Student: Which surface of the target, an RNA 2',3'-cyclic phosphodiesterase, does this minibinder cover?

Target: MTSRMLFAALTFDARSVARLLTIQHDLPLPRDMFRLIGERMLHLTLAYYGPTQPEREKRILETLTTIRRHQTPQLRVDSVLLLPSRTSPRVVTLGVEATEALTSLNELAQIEASDAFLPHVTLARLTSSALEGHPLRLQPHIRALSTYNIEPFSLYPETVTLFESVRKGDTTYVPITVYPLS

Starting binder: MIDIEKFFKFIFKDISKLSPEEQLKVLKKQIKLLKKAIFNGFDITDDPPMFVFLANALESKKKKYREIKKALKK

The predicted pose of the binder on its target:
Amino acid sequence: MTSRMLFAALTFDARSVARLLTIQHDLPLPRDMFRLIGERMLHLTLAYYGPTQPEREKRILETLTTIRRHQTPQLRVDSVLLLPSRTSPRVVTLGVEATEALTSLNELAQIEASDAFLPHVTLARLTSSALEGHPLRLQPHIRALSTYNIEPFSLYPETVTLFESVRKGDTTYVPITVYPLS
Amino acid sequence: MIDIEKFFKFIFKDISKLSPEEQLKVLKKQIKLLKKAIFNGFDITDDPPMFVFLANALESKKKKYREIKKALKK
């Protein structure tokens, strides 16, 4: 097995992470139904590469080294999003405005043509027990999350990081290469 | 137990050189496998970046399927 599961993402400064953790705490995310994304794993995905052989990983790294030529994007959180949909949710996220600067970073990070970019920060995912349980038990939480009003605020990106997604029971994200932003 | 590399290779292979009828056949199989991975194969959905990526791919393939099917009614 020589391929690595890779993705590139923005990470945030300490103040932004603290704000995200506060919102994560304030959202109705009971632990029997939701697994929270850990402090060190909070990110905004720029590009998902999936299983990647060393040759393709080299091309990704070469592309990402150009990041320092790009303007650091402003990240404006404006919503709570349930993905892929409110009727079949799997992840609870904060939606981020798709500005030109952020969209340009997504386009830079892509090494193949890709579909539409929906910038977001995942805060939690549904557990197996939530998915296997009675649907009516989950519905009130989905409704509360779907109607949650979030006052818009800014996140401050600190790095673009190439992550490996590693599965040992749970999934963890291991930074492969870190590109500081100005 | 999914072989992730073979799964991605099949889902994202270039089908543009196939006839429209063959493209529909492959798309139908790709859509079926994506639905299984997303909604029945919890192993893949335990990784939110992968999950969102595959969910987007599913919608893109459904759109492509409908477009080709519409063109063949001509």

Tutor: Mostly strands and nearby loops, including the target's aromatic F7, Y48 and Y173, nonpolar M5, L83 and P84, and basic R90, R125 and R167. Every structure and outcome here is computed, and none is measured.

Student: The first round edits the binder with D46→W/M50→A/F53→V. What happens?

Tutor: Predicted binding is about unchanged, so the start remains the running best. Tryptophan gives up the salt bridge to target R125 and the backbone hydrogen bond to T171, but lies against T127, S128, L131 and R167, which may compensate. The smaller residues at 50 and 53 still reach target Y48.

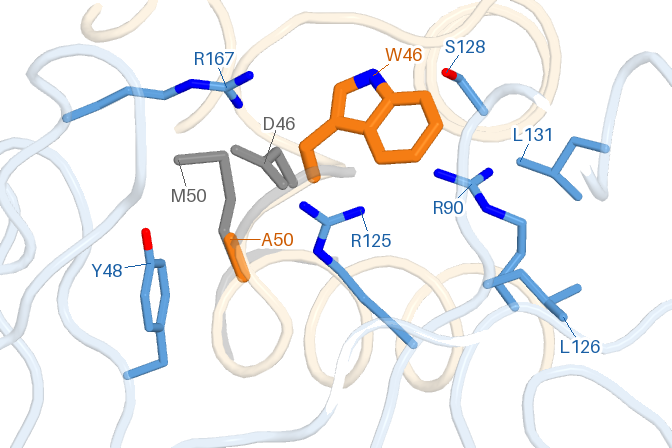
D46→W and M50→A near target Y48, R125 and R167, with old side chains gray, new ones orange and target residues blue. Here and below, any dashes link polar atoms that lie close in one sampled model; some don't hold up in repeat predictions, and the text doesn't count them.

Student: What about F51→V/A55→L/N56→K?

Tutor: These are expected to hurt, so they are dropped. Valine keeps target R90 but loses P84. Leucine now meets P84, and lysine hydrogen-bonds to the target's A116 backbone, yet these gains may not replace a broad aromatic ring.

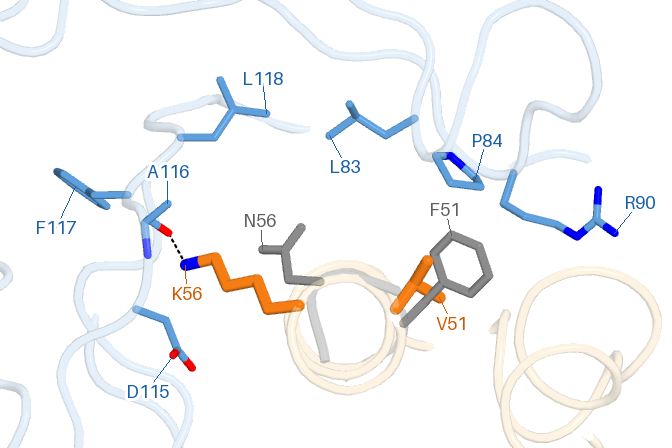
F51→V and N56→K beside target P84, R90, D115 and A116.

Student: And I4→V/F8→V/P49→A?

Tutor: That set is predicted to diminish binding. Binder position 4 trades target M5 for P51, while position 8 loses Y48 and G50. Alanine, unlike proline, has a backbone NH, and it gains a backbone hydrogen bond to target Y173. The shrunken side chains in the first helix may be the cost.

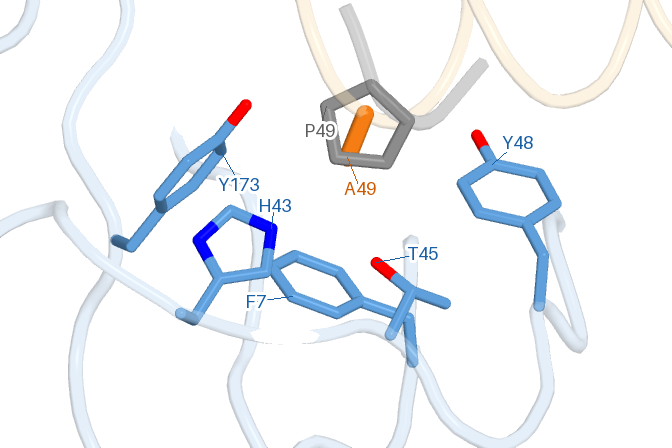
P49→A among target F7, Y48 and Y173.

Student: How does F42→I/P49→L/F51→W fare?

Tutor: It is expected to hurt. Binder position 42 loses its faint touch on target S128. Leucine adds target T45 to proline's partners, but tryptophan loses P84, and binder P48 and V52 lose target T122 and H120. The bulkier residues may unseat the fourth helix.

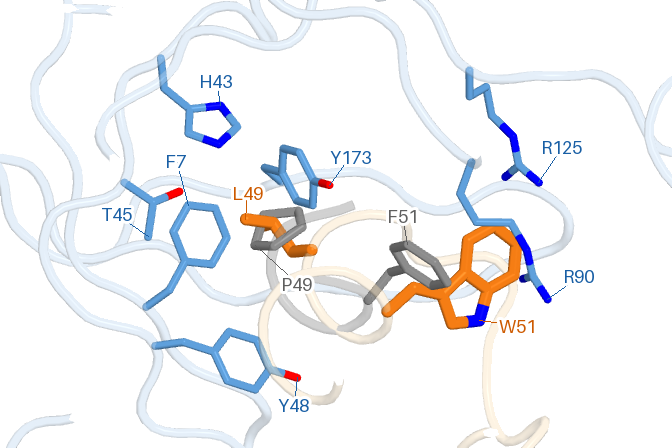
P49→L and F51→W with target F7, Y48, R90 and Y173.

Student: What comes of D43→E/M50→F/A57→P?

Tutor: A large loss of binding is predicted, and the binder cannot be placed reliably. Previously, D43 paired with target R167 and M50 touched target Y48. Proline within a helix breaks backbone hydrogen bonding, which makes it a suspect, though no new contacts can be read.

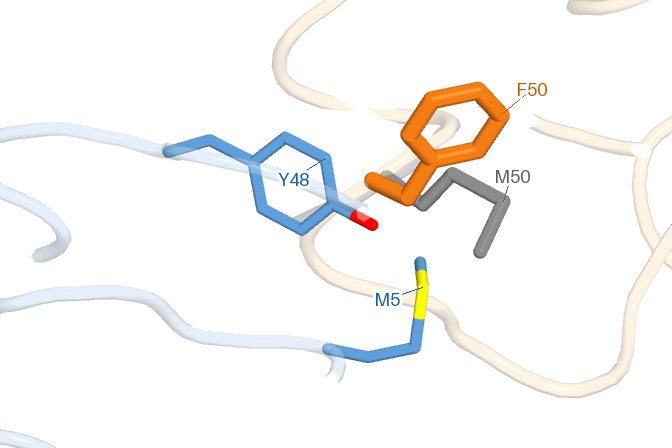
M50→F near target M5 and Y48.

Student: And F42→K/M50→L/N56→Q?

Tutor: This combination is predicted to boost binding and becomes the running best. Leucine keeps target Y48 and adds M5, a nonpolar partner suited to its branched side chain. Glutamine hydrogen-bonds to the target's A116 backbone, while lysine only grazes S128, as phenylalanine did. The credit cannot be divided.

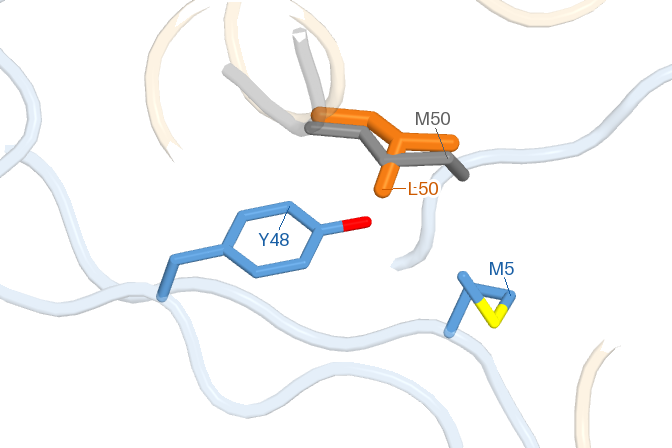
M50→L against target M5 and Y48.

Student: On that design, what does D46→F/P48→V/Q56→A do?

Tutor: It is expected to hurt. Phenylalanine forfeits salt bridges to target R125 and R167 and the backbone bond to T171, apparently without the compensating contacts tryptophan found. Alanine loses the hydrogen bond to target A116, while valine keeps proline's partners.

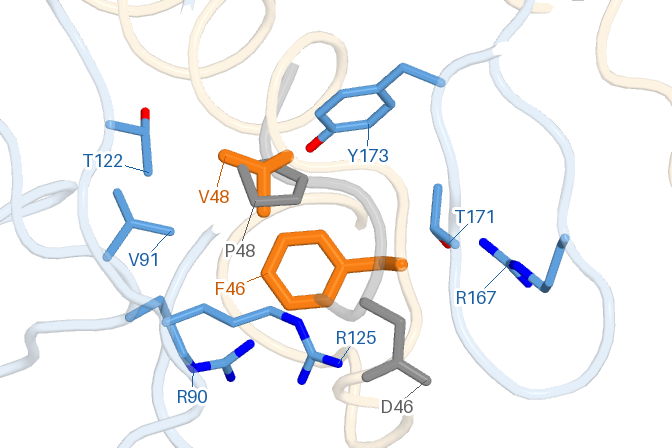
P48→V and D46→F near target V91, T122, R125 and R167.

Student: What about F39→D/V52→T/F53→V?

Tutor: These edits are predicted to diminish binding. Aspartate only skims target R90, and valine at 53 still meets target Y48. Threonine keeps target H120 but loses L83, perhaps because a hydroxyl suits that nonpolar neighbour less than a methyl does.

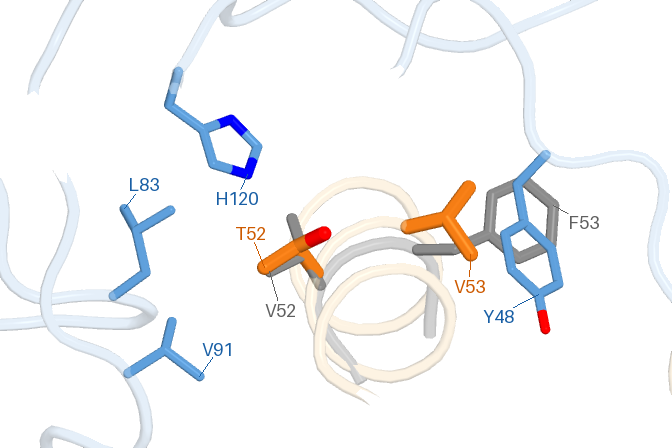
V52→T and F53→V beside target Y48, L83 and H120.

Student: And I4→V/D46→S/D47→E?

Tutor: They are expected to hurt badly. Valine still touches target M5. Serine hydrogen-bonds to target T171 but cannot form salt bridges. Glutamate keeps target S165 and gains Y48 and R167, yet loses the hydrogen bond to Y173, suggesting that reach matters here as well as charge.

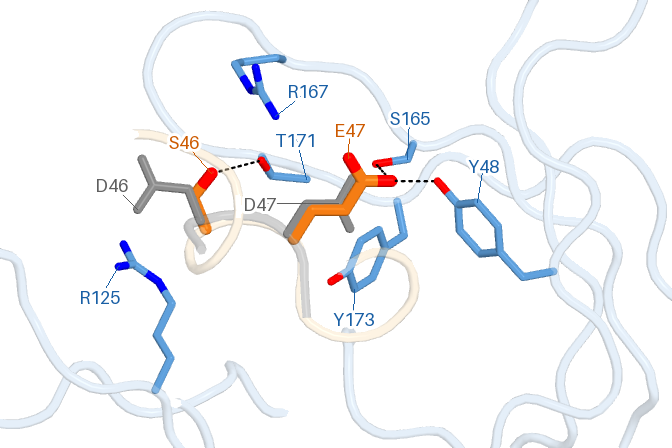
D47→E and D46→S among target R125, S165, R167 and Y173.

Student: Where does T45→Q/D46→E/P49→A lead?

Tutor: To a predicted boost in binding, and a new running best. Alanine loses target Y48 but again makes the backbone hydrogen bond to Y173, this time with binder F8 intact. Glutamate keeps the salt bridge to target R167 and the backbone bond to T171, and rests against R125 without a salt bridge. Glutamine stays peripheral. Alanine's bond may contribute, but no variant isolates it.

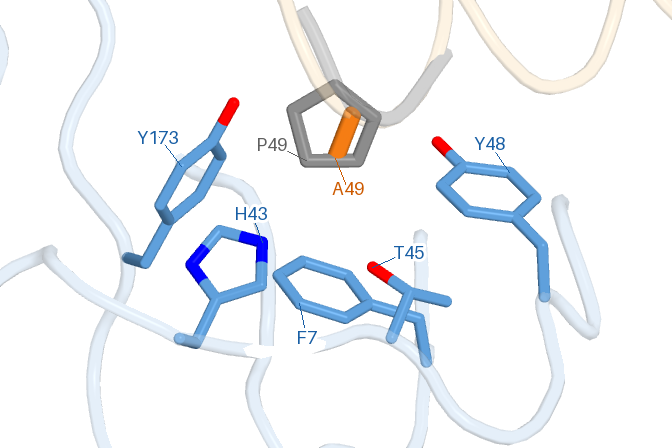
P49→A next to target F7, Y48 and Y173.

Student: From there, what about F8→L/K42→R/Q45→E?

Tutor: That is predicted to diminish binding sharply. Arginine and glutamate form salt bridges with target E132 and R90, respectively, while binder E46 switches its bridge from target R167 to R125. Leucine loses target M5, Y48 and G50, retaining only P51. Added charge pairs seem a poor exchange for the ring's coverage.

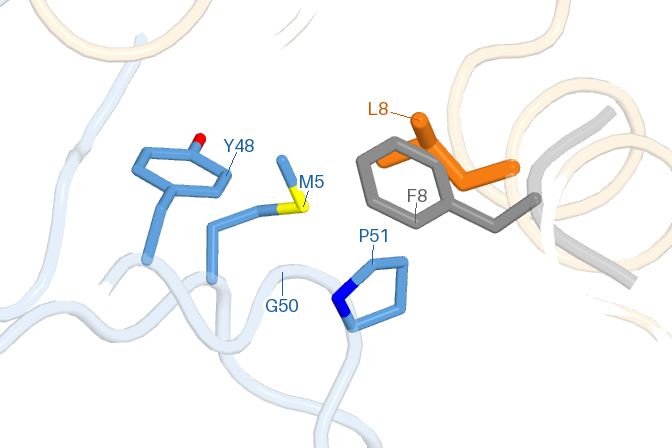
F8→L near target M5, Y48, G50 and P51.

Student: And D47→E/A49→Q/F51→M?

Tutor: Expect these to hurt greatly. Glutamate again loses the hydrogen bond to target Y173. Glutamine bonds to target H43 and T45 but gives up the backbone bond to Y173, and methionine loses target P84 and V91. Any of these losses could matter.

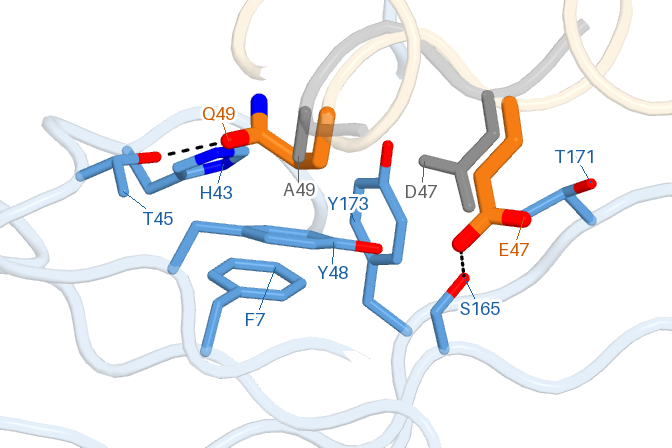
A49→Q and D47→E with target H43, T45, S165 and Y173.

Student: How about F8→L/F53→L/S60→D?

Tutor: Binding is predicted to diminish steeply. Leucine at 8 again holds only target P51, while leucine at 53 keeps target Y48. Aspartate replaces serine's hydrogen bond to target D115 with a nearby like charge, which probably adds repulsion.

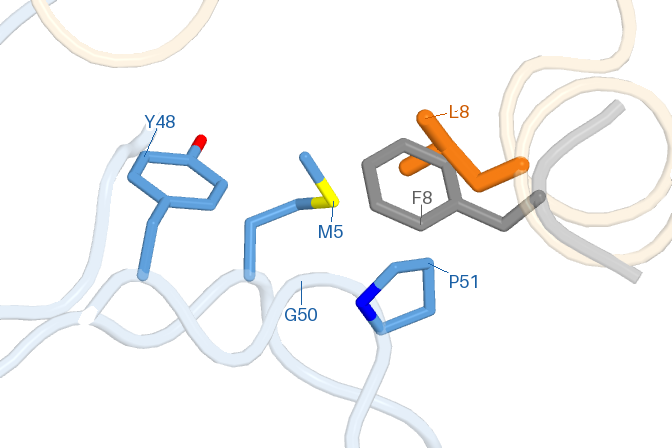
F8→L beside target M5, Y48, G50 and P51.

Student: What follows from D43→Y/A49→I/V52→H?

Tutor: The set is expected to hurt considerably. Tyrosine still contacts target R167 but loses the salt bridge. Isoleucine touches more of the target, adding H43 and Y48, yet lacks the backbone bond to Y173. Histidine keeps target L83 and H120, so its contacts reveal little.

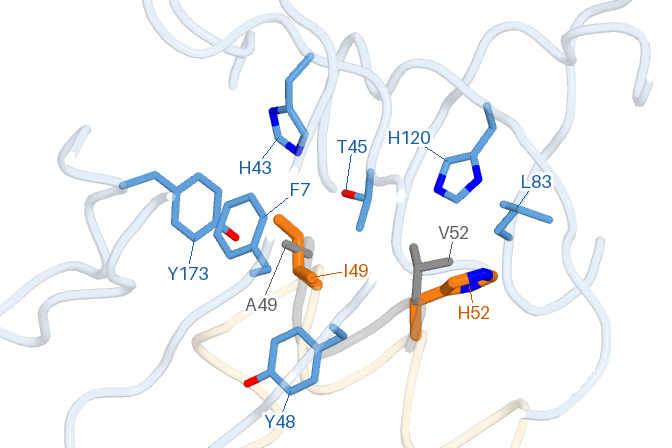
A49→I and V52→H among target F7, L83, H120 and Y173.

Student: And E46→R/L50→D/F53→I?

Tutor: These are predicted to diminish binding severely, leaving no trustworthy model of the complex. Arginine would bring positive charge where glutamate faced target R125 and R167, and aspartate would put a charge where leucine met target M5 and Y48. Both are plausible causes.

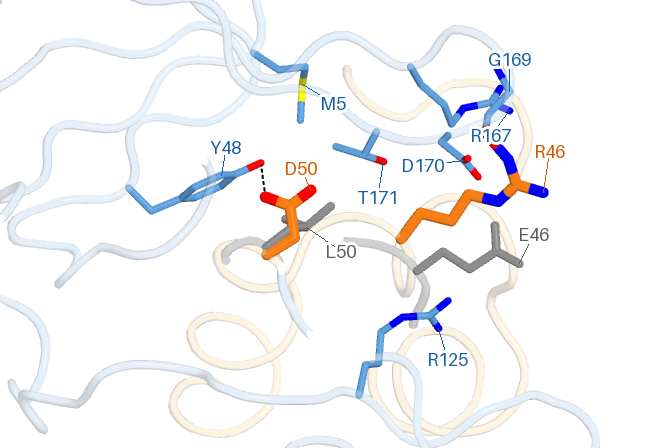
E46→R and L50→D near target M5, Y48, R125 and R167.

Student: What about D47→Y/A49→L/F53→D?

Tutor: This is expected to hurt heavily, and the binder's position is again uncertain. It removes the aspartate that bonded to target S165 and Y173, enlarges the residue beside target F7, and swaps a ring against target Y48 for a charge. Their shares cannot be separated.

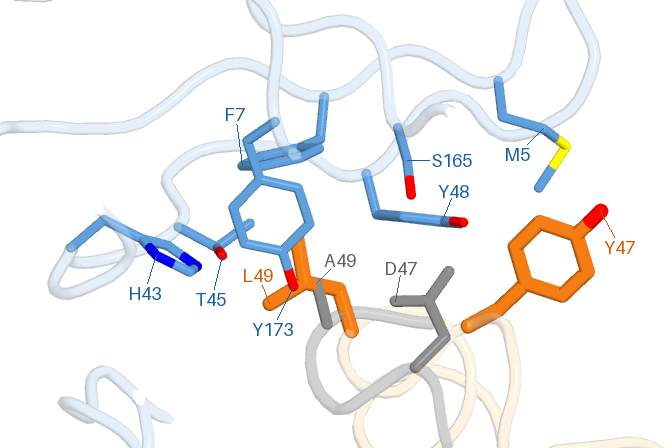
A49→L and D47→Y near target F7, Y48, S165 and Y173.

Student: Which design is best overall?

Tutor: The one carrying F42→K/M50→L/N56→Q and T45→Q/D46→E/P49→A, which is predicted to bind better than the start.

Final binder: MIDIEKFFKFIFKDISKLSPEEQLKVLKKQIKLLKKAIFNGKDIQEDPALFVFLAQALESKKKKYREIKKALKK

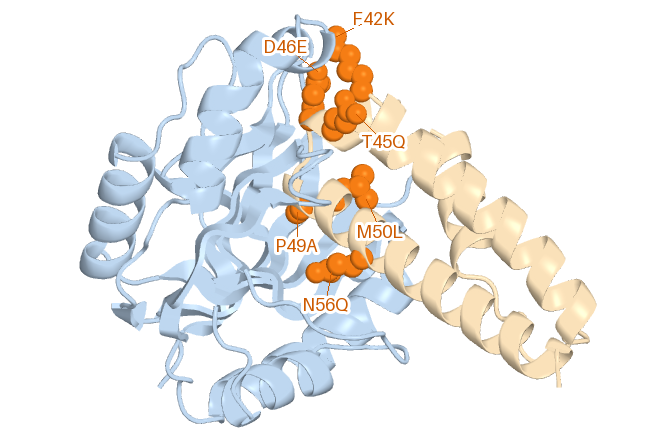
The whole final complex, with the target pale blue, the binder pale orange and side chains that differ from the start as orange spheres.

Student: So what does this target want from a binder?

Tutor: Since edits come in groups, each preference is an inference. The predictions favor phenylalanine at binder position 8, covering target M5, Y48, G50 and P51, and at 51, against P84, R90 and V91. They favor acids at 43 and 46 facing target R167, although tryptophan at 46 appears tolerable, and a short aspartate at 47 for target S165 and Y173. Position 49 suits a small alanine whose backbone can bond to target Y173. Positions 50, 52 and 53 suit nonpolar side chains, with leucine at 50 reaching target M5 and Y48. They disfavor shrinking the ring at 8, bulk at 49, charges at 50 or 53, positive charge at 46, an acid beside target D115, and probably proline midway along the fourth helix.